# Single replacements in a nanobody modelled against a VCBS repeat-containing protein

The target was the VCBS repeat-containing protein from Flavobacterium sp. BFFFF1.

Target sequence: MHKNLSKSLDYQVSFERTKNDSCIISVTVIKKDSNISLQTVVIKSEFIFEKDFQDCAFTRSYTTHVNDDHNNADNQFEDFIVADFNFDGKEDFAVKRDSGGNGGSLYSYFIQNDNEKFELNDYLTNTMVYFPIIFNKKKLTLTTLVHANAYQRNRTIYKCDSKTTWKIVSEKLEN

Starting nanobody, numbered sequentially along the chain: QVQLQESGGGLVQPGGSLRLSCAASGTSVNEGIMGWYRQAPGKERELVASIVRFGNTRYAESVEGRFTISRDNVKNTLYLQMNSLKPEDTAMYYCRDALYKSWGQGTQVTVSS

Every statement about binding came from a prediction of the interface, so structures and outcomes alike were computed rather than measured.

## 1. Candidate G32L

The first replacement put leucine at Gly32, a residue in the binder's CDR1 loop that only grazed target Asn126 and Thr127. The candidate was predicted to bind far more weakly than the starting design. It could not be placed reliably on the target, so its contacts were unknown. The loop may have needed the small size of glycine or the backbone angles that glycine permits.

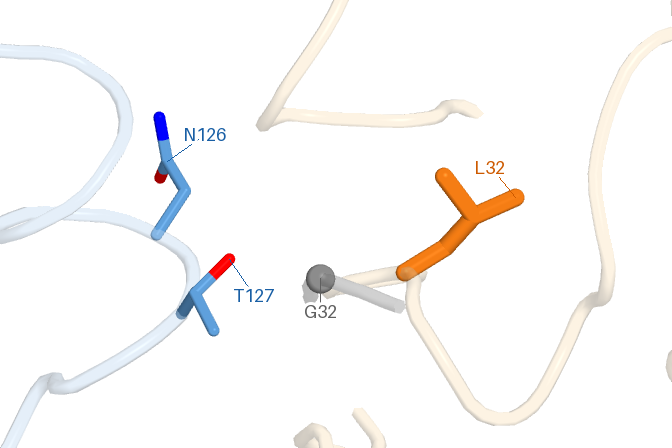
G32L laid onto the earlier design's pose, with the old side chain in gray, the new one in orange, and target Asn126 and Thr127 in blue. Dashes in these pictures mark polar contacts in a single prediction; the text follows the consensus of the predictions, so the two can differ.

## 2. Candidate F54P

Binder Phe54 in CDR2, which rested against target Tyr130 and Asn154, was changed to proline. The modelled interaction became much weaker than that of the starting design, and no dependable arrangement of the complex emerged. Proline removes the aromatic ring and restricts the backbone, and either effect could have unseated the loop.

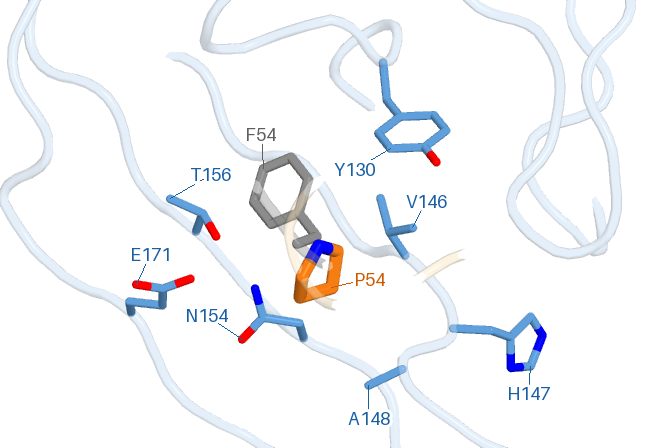
F54P with target Tyr130, Val146, His147, Ala148, Asn154, Thr156 and Glu171.

## 3. Candidate A98P

In CDR3, proline replaced binder Ala98, whose backbone formed a hydrogen bond with target Asn126. This candidate underperformed the starting design in silico by a wide margin. Its position on the target was uncertain. Proline is bulkier than alanine and lacks a backbone amide hydrogen, so it may have disturbed the close approach of the main chain to Asn126.

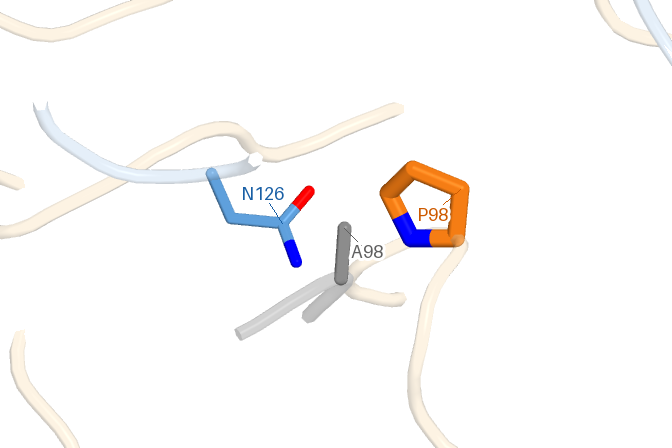
A98P laid onto the earlier design's pose, beside target Asn126.

## 4. Candidate L99Y

The neighbouring binder residue, Leu99, lay against target Asp122 and Asn126 in a helical segment and was replaced with tyrosine. Predicted binding fell far below that of the starting design. The model gave no trustworthy contacts for the tyrosine, but its long, rigid ring may have fitted poorly where leucine had met the helix.

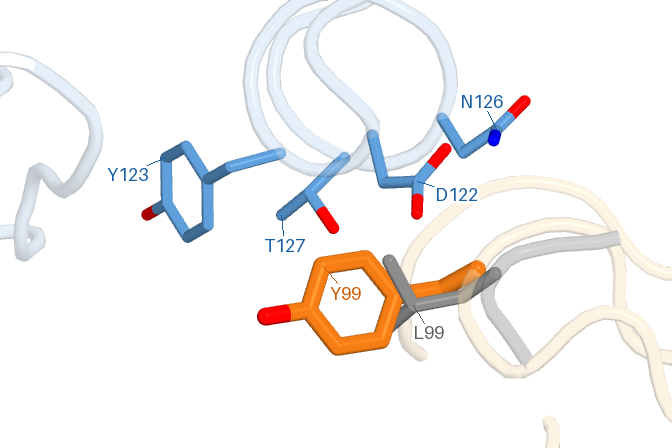
L99Y with target Asp122, Tyr123, Asn126 and Thr127.

## 5. Candidate N56I

Binder Asn56 in CDR2 formed hydrogen bonds with target Asn102 and the backbone of target His147. With isoleucine in its place, the nanobody was predicted to bind much more weakly than the starting design and had no well-defined placement. Isoleucine is of similar size, but its side chain cannot form hydrogen bonds, making loss of the polar amide a likely cause.

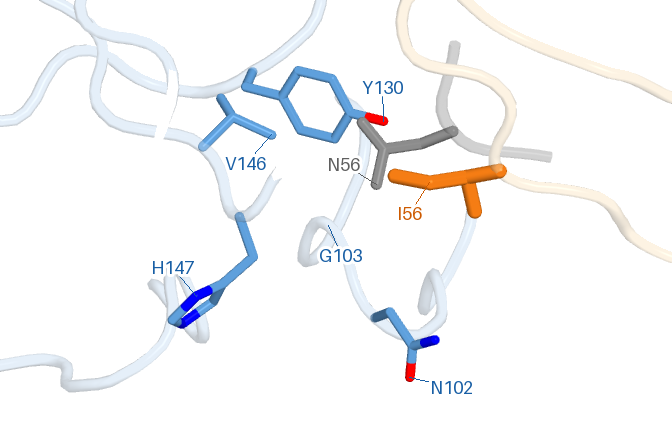
N56I with target Asn102, Gly103, Tyr130, Val146 and His147.

## 6. Candidate L99I

This candidate exchanged binder Leu99, which contacted target Asp122 and Asn126, for its isomer isoleucine. Relative to the starting design, the modelled interaction weakened sharply, and the geometry of the complex was unresolved. The two residues share their size and nonpolar character, which pointed to shape: isoleucine branches closer to the backbone and may have crowded the loop.

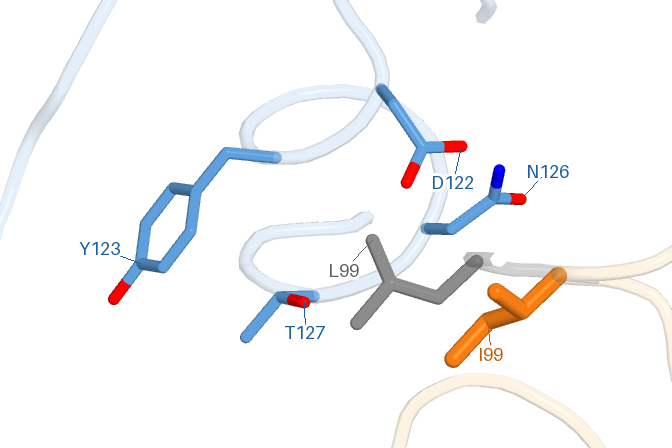
L99I beside target Asp122, Tyr123, Asn126 and Thr127.

## 7. Candidate L99S

Serine, a small polar residue, was next substituted for binder Leu99 opposite target Asp122 and Asn126. In silico, the candidate greatly underperformed the starting design. No reliable binding mode was found. Serine was probably too short to supply the surface that leucine had presented to the target helix.

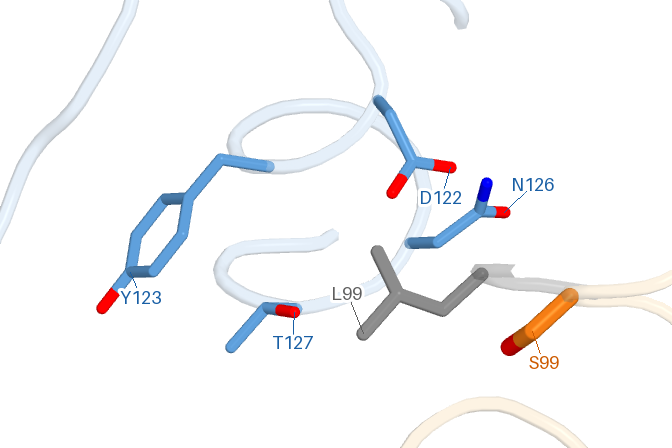
L99S shown with target Asp122, Tyr123, Asn126 and Thr127.

## 8. Candidate E31S

Binder Glu31 in CDR1, which made a hydrogen bond through its backbone to target Thr127, was changed to serine. The result was predicted to bind far more weakly than the starting design, and its orientation on the target remained unclear. The known contact did not explain this, because serine retains the backbone groups needed for that bond.

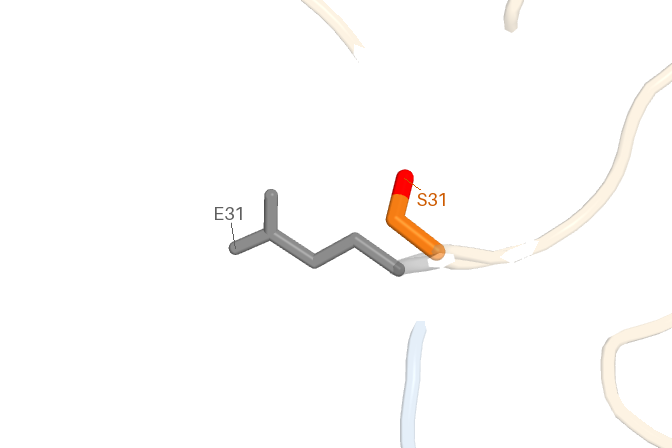
E31S, with no target residue close enough to be drawn.

## 9. Candidate A98R

Arginine introduced a long, positively charged side chain at binder Ala98, where the main chain had bonded to target Asn126. The modelled interaction was much weaker than with the starting design. New contacts could not be assigned with confidence. As with proline, the added bulk may have kept the CDR3 backbone from settling against the target.

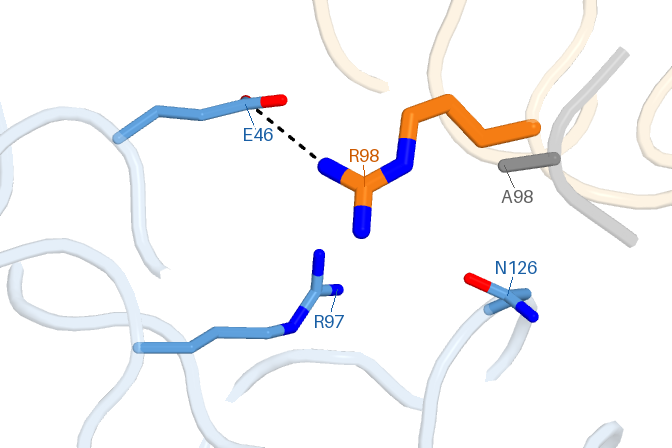
A98R with target Glu46, Arg97 and Asn126.

## 10. Candidate A98Q

Binder Ala98, with its backbone hydrogen bond to target Asn126, was then replaced with uncharged glutamine. This candidate also fell well short of the starting design in silico and lacked a credible docked structure. Proline, arginine and glutamine differ chemically but are all larger than alanine, so limited room was the simplest inference for this position.

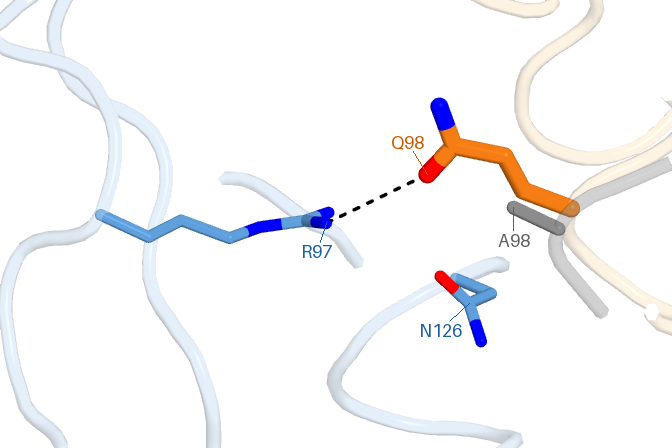
A98Q with target Arg97 and Asn126.

## 11. Candidate L99F

Phenylalanine took the place of binder Leu99, the CDR3 residue lying against target Asp122 and Asn126. Binding was predicted to be far weaker than for the starting design, with no settled placement of the nanobody. Aromatic, small polar and differently branched side chains had now all fared poorly here, suggesting that the site depended on the particular shape of leucine.

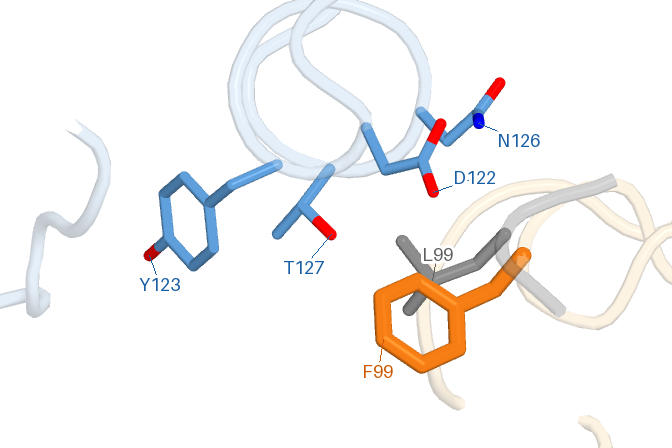
L99F alongside target Asp122, Tyr123, Asn126 and Thr127.

## 12. Candidate V52F

Binder Val52 in CDR2 touched target Tyr130 and was enlarged to phenylalanine. The candidate heavily underperformed in silico, leaving the starting sequence as the best design so far. The complex was too uncertain for its contacts to be read. A phenyl ring may have needed more space than was available beside Tyr130.

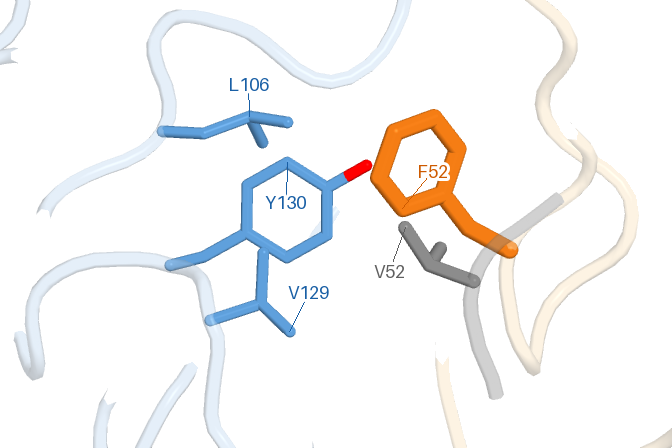
V52F with target Leu106, Val129 and Tyr130.

## 13. Candidate F54Y

Tyrosine added a hydroxyl group to the ring of binder Phe54, which had rested against target Tyr130 and Asn154. This candidate was predicted to bind far more tightly than the starting design. It became the best design so far, and F54Y was carried forward.

Tyr54 formed hydrogen bonds with target Thr144, Tyr158 and the backbone of Met128. It kept the contact with Tyr130 and also lay against target Met128 and Val146, while the Asn154 contact was lost. The gain probably arose because this part of the target offered polar partners next to a nonpolar surface. Tyrosine could engage both, whereas phenylalanine supplied only the aromatic ring and proline supplied neither feature.

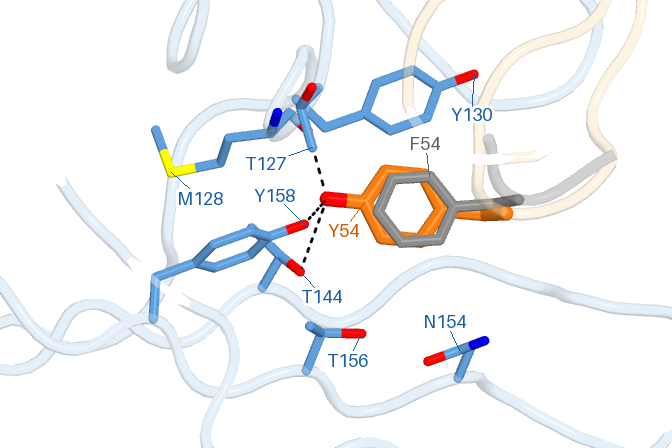
F54Y with target Thr127, Met128, Tyr130, Thr144, Asn154, Thr156 and Tyr158.

## 14. Candidate N56M

In the F54Y design, binder Asn56 contacted target Gly103 and Tyr130 and formed a hydrogen bond with the backbone of target His147. Replacing it with methionine made the modelled interaction much weaker than in the best design so far, so asparagine was retained. The candidate had no dependable placement. Flexible methionine shared with branched isoleucine the lack of an amide, which supported the inference that this position needed side-chain hydrogen bonding.

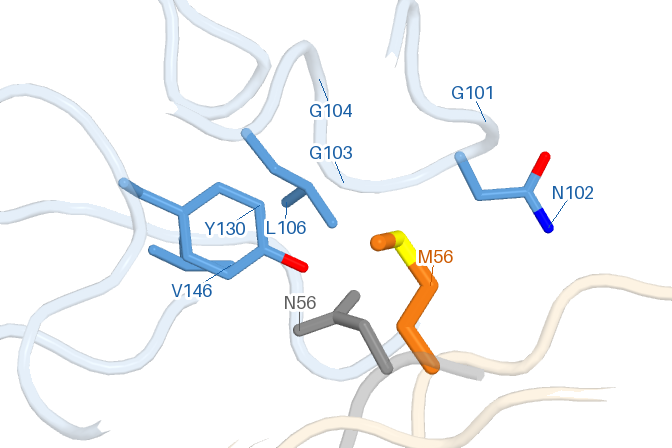
N56M with target Gly101, Asn102, Gly103, Gly104, Leu106, Tyr130 and Val146.

## 15. Candidate I33L

Leucine replaced binder Ile33 in CDR1, which touched target Asn126 and Val129 and shared a backbone-to-backbone hydrogen bond with Asn126. The candidate outperformed the F54Y design in silico and became the best design so far, carrying both replacements forward.

Leu33 preserved the hydrogen bond and the packing against Asn126 but no longer contacted Val129. The contacts therefore did not account for the improvement. Moving the branch point away from the backbone may have let the loop sit more comfortably.

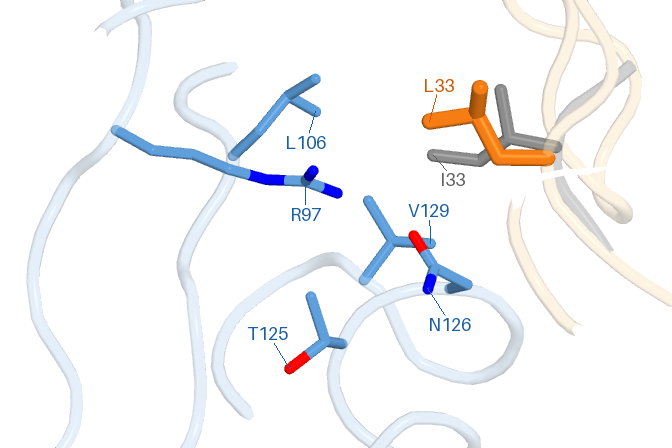
I33L with target Arg97, Leu106, Thr125, Asn126 and Val129.

## 16. Candidate Y59G

Binder Tyr59 in CDR2, which had no persistent contact with the target, was changed to glycine. The candidate was predicted to bind more weakly than the best design so far, and the replacement was not kept.

Gly59 only brushed target Phe47, but contacts shifted elsewhere in the loop. Binder Thr57 lost the hydrogen bonds from its backbone to target Asn102, and binder Asn56 lost contact with target Gly103, although binder Tyr54 gained contact with target Asn154. Tyr59 may thus have helped to hold CDR2 in shape, with the more flexible glycine loosening its alignment with the target loop.

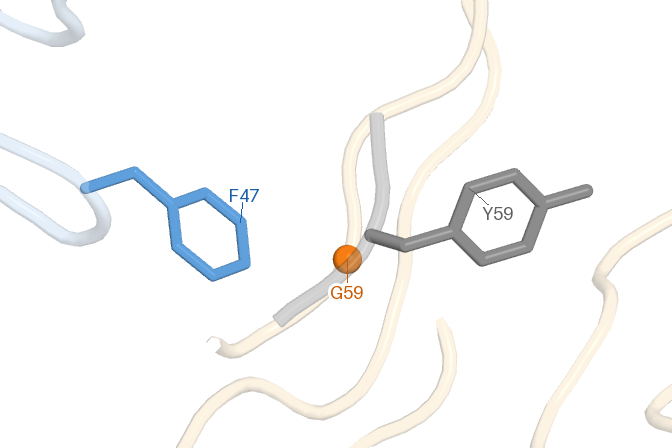
Y59G with target Phe47.

## Final design and what the target favors

The best design overall combined I33L and F54Y. It was predicted to bind far more tightly than the starting nanobody, and its interface was modelled with confidence.

Final sequence: QVQLQESGGGLVQPGGSLRLSCAASGTSVNEGLMGWYRQAPGKERELVASIVRYGNTRYAESVEGRFTISRDNVKNTLYLQMNSLKPEDTAMYYCRDALYKSWGQGTQVTVSS

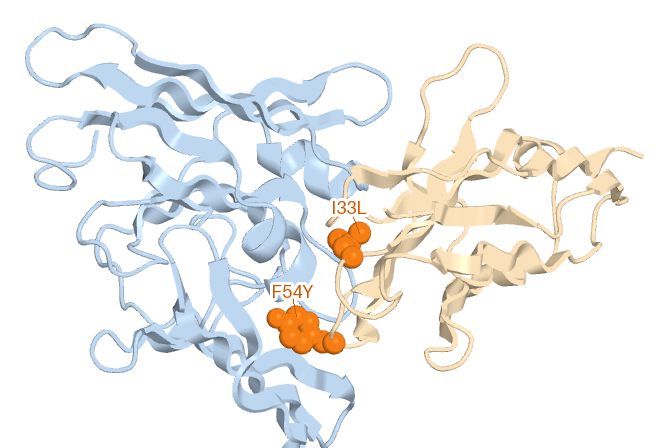
The whole final complex, with the target in pale blue, the binder in pale orange, and the side chains changed by I33L and F54Y as orange spheres.

The predictions favored a CDR2 that paired close packing with hydrogen bonding. The largest gain came from tyrosine at binder position 54, which lay against target Met128, Tyr130 and Val146 and bonded to Thr144, Tyr158 and the Met128 backbone. Nearby, compact Val52 suited target Val129 and Tyr130, and polar Asn56 suited the His147 backbone, while binder Thr57 bonded to target Asn102.

Around target Asn126, the predictions favored backbone hydrogen bonds and closely fitting side chains. In the binder, this meant glutamate at 31, glycine at 32, a small alanine at 98, and leucine at 33 and 99. Binder Arg53, Arg58 and Lys101 formed salt bridges with target Glu171, Asp98 and Asp122, respectively, although no candidate tested their importance.

The predictions argued against added bulk at binder positions 32, 52 and 98, proline at 54 or 98, nonpolar side chains at 56, serine at 31, and every tested alternative to Leu99. They also favored keeping Tyr59 over glycine, which suggested that a residue with no lasting target contact could still support the interface.